Researcher: The target is a DUF1080 domain-containing protein from Planctomycetota.

Target sequence: MRLEPLAALTLVAACAGSPEPSVVPLTEDDLRPGPWTQLFDGRGLGALVPTSFGGEGEVHVEDGALILPFGSPLTGVTYPGAFPTRDYELECAAARLSGSDFFCGLTFPVQDQHATLVLGGWGGTLTGLSCVDGEDASSNPTRRFVHFETGRDYHIRIRVGGGRLRCFLDEELIVDLALAAHDFSLRPEVQLNRPLGLSTFLTTGRVSALRYRRLKPGPE

Starting minibinder: MTYLEILASMLRSNLEFFRKYAGDPDAEELERQIEQLLEDDDEEALRELQRELFRAMQEYGARLIAQ

Predicted structure:
């Protein structure tokens, strides 16, 4: 009689030993989404407030979209109202209209901390989260280089829940971090965008959607 | 932060990234220049330096993507 070796021979033969890569499906956190709340309705700033960086361009609405004009050097808006810090999703759609640096710096709560997802920074292509464990997007593991086509809307989804921070760019997972393993913080230049905000650096951006929804735990 | 302090801080961050990837031997001198220009409140010179640095950074980023 031959033992199923097993698990032990699987160790050896399944080349090795290590089974298939452990893939956690993106939806396994068991959180159920609630209804969307629109933070921008296409008609005016509503509760969004231009951020007083000190050299900002004049934020306005044009053709149903929020325009963050080229600033000297930053332009932004802030949502100062109550906003969840856990168990939520945040979505926006953003485009670079002109300029050559980040057209979307999306600042959001991560539990009792904050982070900024940067699209197209450091000369136009660097994308990632500032800051993870004290390091900005240019120097932490979330760094990646992406070509951003001027005038094209890019869709961003942030999911804070299930013990993880996940960020999606056109539904591609680009950030996936365990909340318990990291500290999150903001670069000093964008501190004024807390608790929730958008910014551009030497770049005109367009935001055509901004909304959030709460996530609820699954069945007890 | 004033807007010139923001600009200088962002330029230092860009320069630090460029140093790490391009190995520029003059990066320490450029960092000293940024500090001096900020201390001198020389906005025009800071913006000129910003434009030059951004051109180099865009070229570098394009090479990384093309790989």
């Amino acid at each position: 009689m031959r033992l199923e070796p097993l698990a032990a021979l699987t160790l050896v033969a399944a080349c090795a030993g290590s089974p298939e890569p452990s893939v956690v499906p993106l939806t396994e956190d068991d959180l159920r989404p609630g209804p969307w709340t629109q933070l921008f309705d296409g008609r005016g700033l509503g509760a969004l407030v231009p951020t007083s960086f000190g050299g900002e361009g004049e934020v306005h609405v044009e053709d149903g979209a929020l325009i963050l004009p080229f600033g000297s050097p930053l332009t932004g808006v802030t949502y100062p109202g109550a906003f969840p810090t856990r168990d939520y999703e945040l979505e926006c759609a953003a485009a670079r209209l002109s300029g050559s640096d980040f057209f979307c710096g999306l600042t959001f709560p991560v539990q009792d901390q904050h982070a900024t997802l940067v699209l197209g920074g450091w000369g136009g292509t660097l994308t990632g989260l500032s800051c993870v464990d004290g390091e900005d997007a240019s120097s932490n593991p979330t760094r990646r280089f992406v070509h951003f086509e001027t005038g094209r809307d890019y869709h961003i989804r942030i999911r804070v829940g299930g013990g993880r921070l996940r960020c999606f760019l056109d539904e591609e997972l680009i950030v996936d971090l365990a909340l318990a393993a990291h500290d999150f913080s903001l670069r000093p230049e964008v501190q004024l965008n807390r608790p929730l905000g958008l910014s551009t650096f030497l770049t005109t951006g367009r935001v055509s959607a901004l909304r959030y929804r709460r996530l609820k735990p699954g069945p007890e | 932060m004033t807007y010139l302090e923001i600009l200088a801080s962002m330029l230092r961050s860009n320069l630090e990234f460029f140093r790490k990837y391009a190995g520029d031997p003059d990066a320490e001198e450029l960092e000293r220049q940024i500090e001096q220009l900020l201390e001198d409140d020389d906005e025009e010179a800071l913006r000129e330096l910003q434009r030059e640095l951004f051109r180099a950074m865009q070229e570098y980023g394009a090479r990384l993507i093309a790989q």

Modeller: However plausible, the structures and binding effects described here are computed, not measured.

Researcher: What do the binder substitutions Q58N and A62E, both in helix 3, do?

Modeller: They are expected to reduce affinity greatly. Gln58 originally rests against target Gly123, while Ala62 has no consistent partner. The candidate cannot be placed reliably, and neither substitution can be blamed individually.

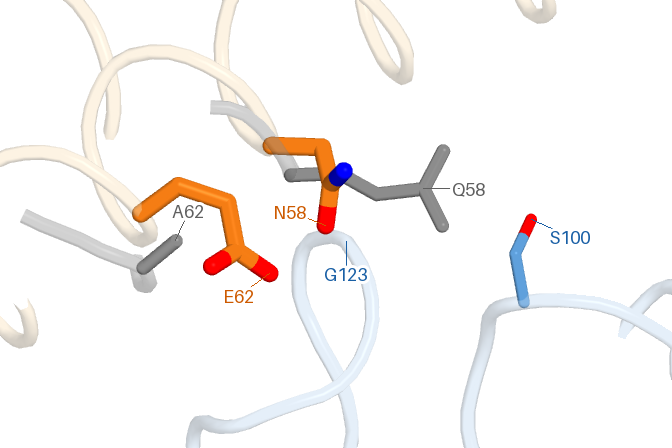
Q58N and A62E overlaid on the earlier pose near target Ser100 and Gly123, with old side chains gray, new ones orange and target residues blue. Dashes in these pictures mark polar contacts in a single prediction; the text follows the consensus of the predictions, so the two can differ.

Researcher: And S13L, in helix 1?

Modeller: The modelled interface deteriorates sharply. Ser13 hydrogen-bonds to target Trp122, Asp136 and Arg187. With leucine, no dependable pose emerges, probably because this polar site suits a small hydroxyl better than a bulky hydrocarbon.

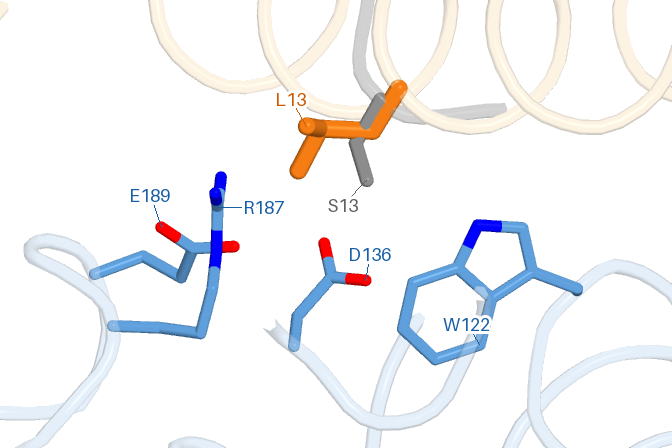
S13L beside target Trp122, Asp136 and Arg187.

Researcher: What about S9L in helix 1 with G61L in helix 3?

Modeller: This candidate is predicted to bind more weakly. Ser9's hydrogen bond to target Glu189 gives way to leucine packing against target Pro188. Leu61 reaches target Thr125, Phe145 and His147, where glycine only grazes Thr125. However, the binder shifts and its Ser13 loses the bond to target Asp136, so the polar losses may outweigh the added packing.

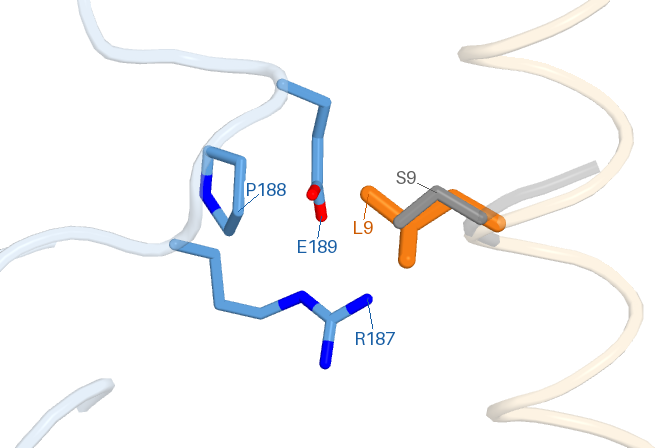
S9L beside target Arg187, Pro188 and Glu189.

Researcher: How does S9G fare alone?

Modeller: Predicted binding is far weaker, with no reliable placement. Glycine, like leucine, lacks the hydroxyl that bonds to target Glu189, and its flexibility may also loosen the helix.

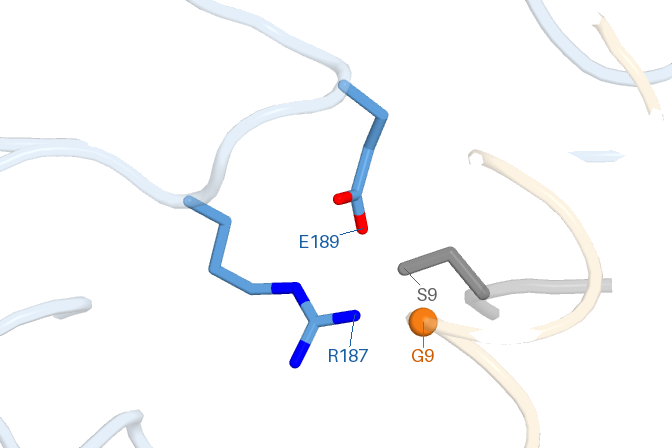
S9G beside target Arg187 and Glu189.

Researcher: What happens with R47K, in helix 3?

Modeller: It is expected to reduce affinity substantially. Arg47 only brushes target Ser72 and Leu202, and lysine keeps its charge, yet the pose becomes uncertain. The contacts do not explain this.

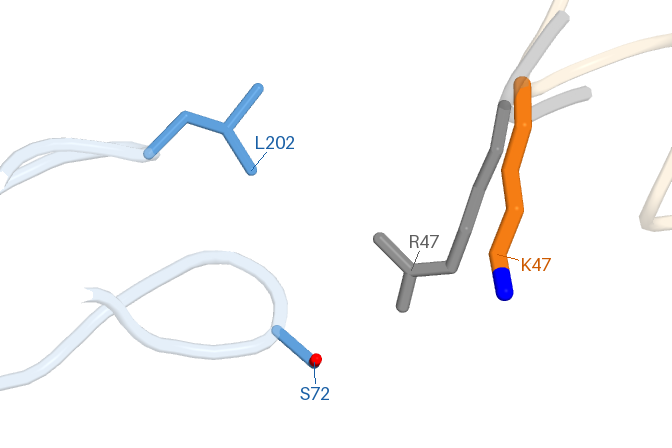
R47K near target Ser72 and Leu202.

Researcher: Suppose R47K comes with I65F, near the end of that helix?

Modeller: The modelled interface deteriorates relative to the starting design, still the running best. In a shifted pose, Lys47 hydrogen-bonds to target Ser72 and lies against Leu202. Phe65 keeps isoleucine's contacts with target Phe145, Val146 and His147 but loses Thr125. The setback is smaller than with R47K alone, though that does not show I65F would help by itself.

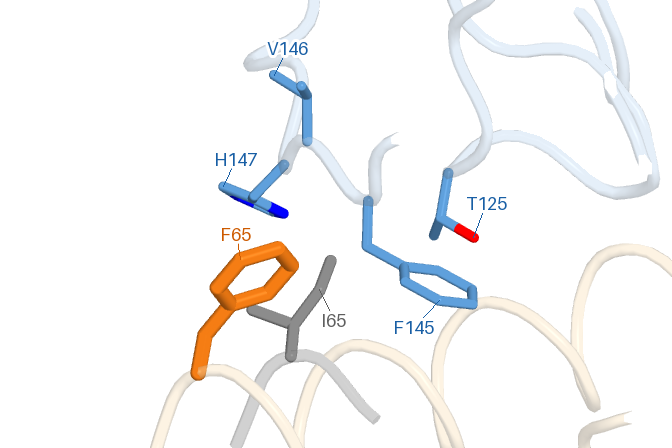
I65F beside target Thr125, Phe145, Val146 and His147.

Researcher: And E48Q with Q58N, also in helix 3?

Modeller: The pair is predicted to bind much more weakly, and no trustworthy pose results. Glu48 has no regular target contact, whereas Gln58 touches target Gly123. Shortening that glutamine is a recurring suspect, but it is not isolated here.

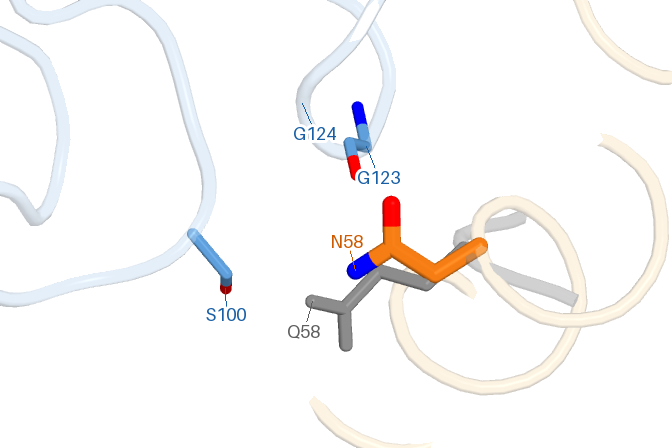
Q58N overlaid on the earlier pose near target Ser100, Gly123 and Gly124.

Researcher: What does R47Q do?

Modeller: The modelled interface deteriorates severely, leaving the binder's position unresolved. Neutral glutamine and charged lysine both fare poorly, so charge alone seems insufficient. Arg47's marginal contacts with target Ser72 and Leu202 offer no clear reason.

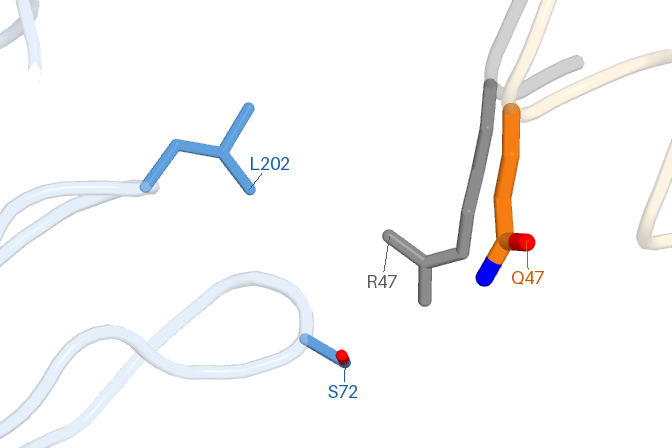
R47Q near target Ser72 and Leu202.

Researcher: How about F54N and L64V, in helix 3?

Modeller: Together they are expected to enhance affinity, and this candidate becomes the running best. Phe54 lies against target Asp101, Phe201 and Leu202; Asn54 instead hydrogen-bonds to target Ser100 and Asp101, plausibly a better match for that polar loop. Val64 retains leucine's contact with target Phe145. Binder Ser9 also gains hydrogen bonding to target Arg187, and neither substitution can take sole credit.

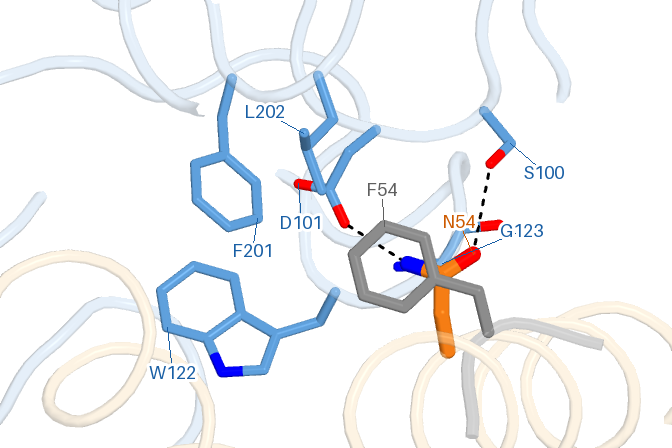
F54N among target Ser100, Asp101, Phe201 and Leu202.

Researcher: On that background, what about Y3P in helix 1 with A62E?

Modeller: The modelled interface improves, and both are carried forward. Tyr3 by now only skims target Gly54, Ser72 and Pro73, whereas Pro3 sits against Gly54; proline is often tolerated at a helix's start. Unlike alanine, Glu62 reaches target Thr125 and His147, hydrogen-bonding to the histidine. Either substitution could drive the gain, but A62E is evidently acceptable in this combination.

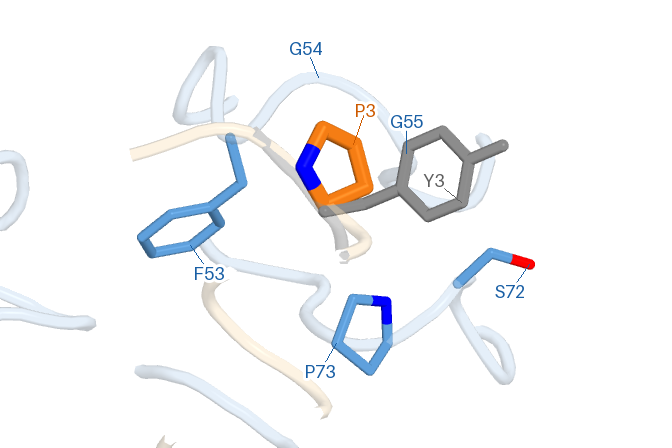
Y3P near target Gly54, Ser72 and Pro73.

Researcher: What follows from F17Y in helix 1 plus E62K?

Modeller: Much weaker binding is predicted. Phe17 contacts target Leu126, Ser138, Arg143 and Phe145; tyrosine keeps the first two and adds Trp122 but loses the others. Lys62 gives up glutamate's hold on target Thr125 and His147. Both the added hydroxyl and the reversed charge may contribute.

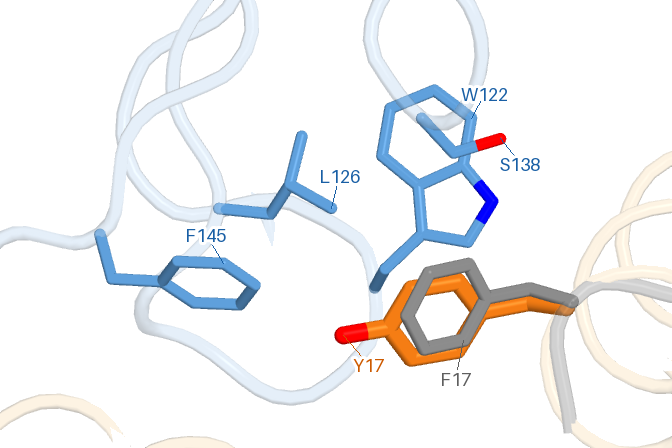
F17Y, with the old binder overlaid on the new pose, near target Trp122, Leu126, Ser138 and Phe145.

Researcher: And I6F with S9E, both in helix 1?

Modeller: These are expected to reduce affinity markedly, with no credible pose. Ile6 fits against target Pro73, Leu74 and Glu189, where phenylalanine may be too large. Glu9 would replace serine's hydrogen bond to target Glu189 with a like charge, suggesting repulsion. Their effects cannot be separated.

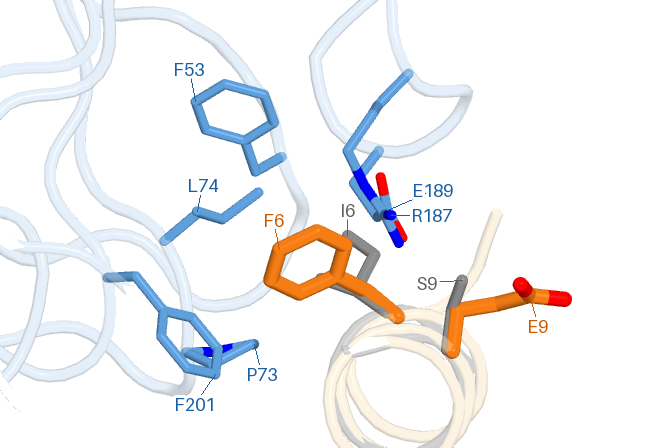
I6F and S9E overlaid on the earlier pose near target Pro73, Leu74, Arg187 and Glu189.

Researcher: What about Y21W in helix 1 alongside Q58N?

Modeller: The modelled interface deteriorates greatly, and placement is again uncertain. Tyr21 only lightly meets target Ser138, Ser139 and Arg143, while Gln58 contacts target Gly123. Each candidate containing Q58N loses a reliable pose, hinting that glutamine's reach matters, although another substitution always accompanies it.

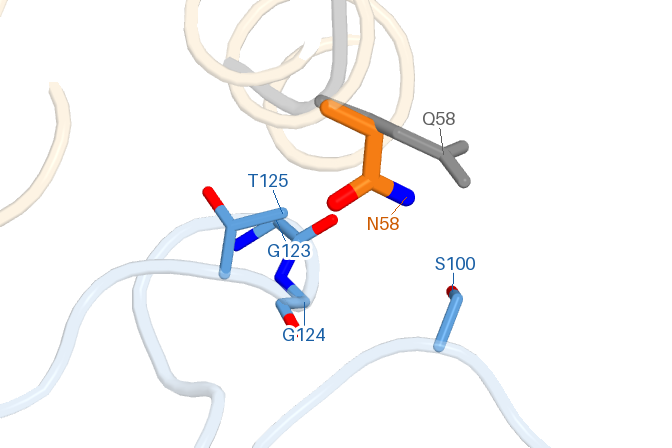
Q58N overlaid on the earlier pose near target Ser100, Gly123 and Thr125.

Researcher: How does L15V, in helix 1, compare?

Modeller: It is predicted to bind more tightly and becomes the running best. Neither leucine nor valine touches the target consistently, so the contacts leave the gain unexplained. An effect on the binder's own packing is possible.

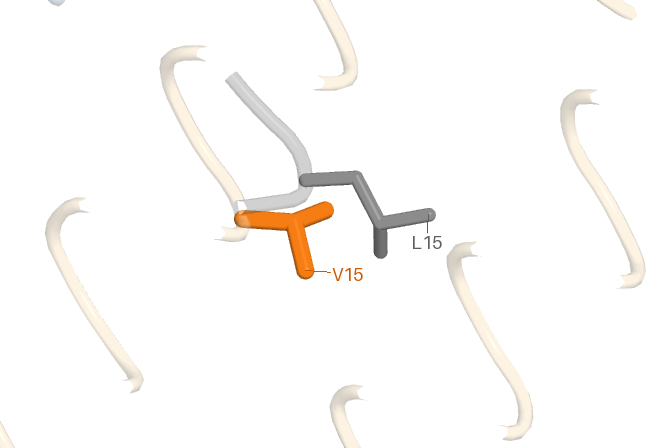
L15V, with no target residue close enough to draw.

Researcher: And M10L in helix 1 with Y60H in helix 3?

Modeller: This candidate is predicted to bind far more weakly. Leu10 keeps methionine's contacts with target Glu189 and Phe201 but loses Phe102, perhaps for lack of reach. His60, like tyrosine, meets target Phe145. The salt bridge between binder Lys20 and target Glu135 also disappears, and either substitution could be responsible.

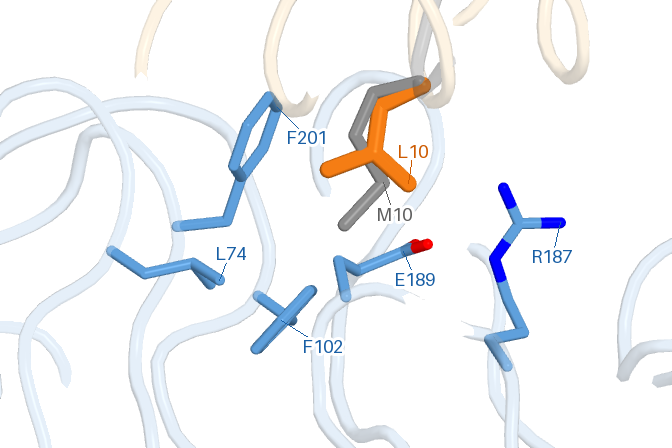
M10L among target Phe102, Glu189 and Phe201.

Researcher: Which design is best overall?

Modeller: The one carrying Y3P, L15V, F54N, A62E and L64V. It is predicted to bind much more tightly than the start, with a confidently modelled interface.

Final sequence: MTPLEILASMLRSNVEFFRKYAGDPDAEELERQIEQLLEDDDEEALRELQRELNRAMQEYGERVIAQ

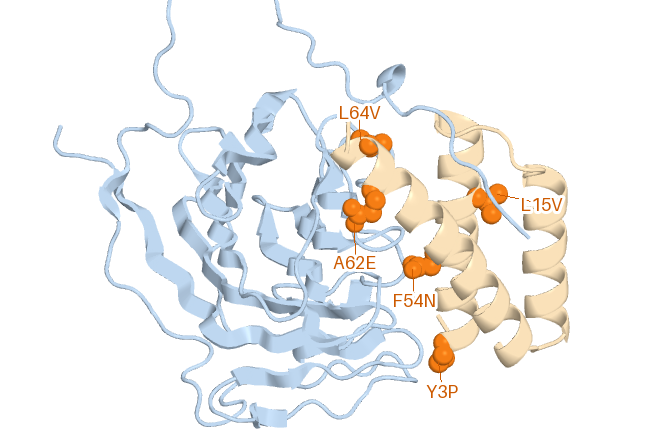
The final complex, with the target pale blue, the binder pale orange and side chains that differ from the start as orange spheres.

Researcher: What does this target want from a binder?

Modeller: On helix 1, the predictions favor small hydroxyl side chains: Ser9 for target Glu189, and Ser13 for target Trp122, Asp136 and Arg187. Around them they favor hydrophobic packing, with Ile6 against target Pro73 and Leu74, a flexible Met10 reaching target Phe102 and Phe201, and Phe17 against target Phe145.

On helix 3, they favor polar partners, Asn54 for target Ser100 and Asp101 and Glu62 for target His147, though each arrives with another substitution. Nonpolar Met57 covers target Trp122, while Val64 and Ile65 meet target Phe145. The predictions argue against replacing either binder serine or Arg47 and, less certainly, against shortening Gln58 or Met10, enlarging Ile6 or making position 62 positive.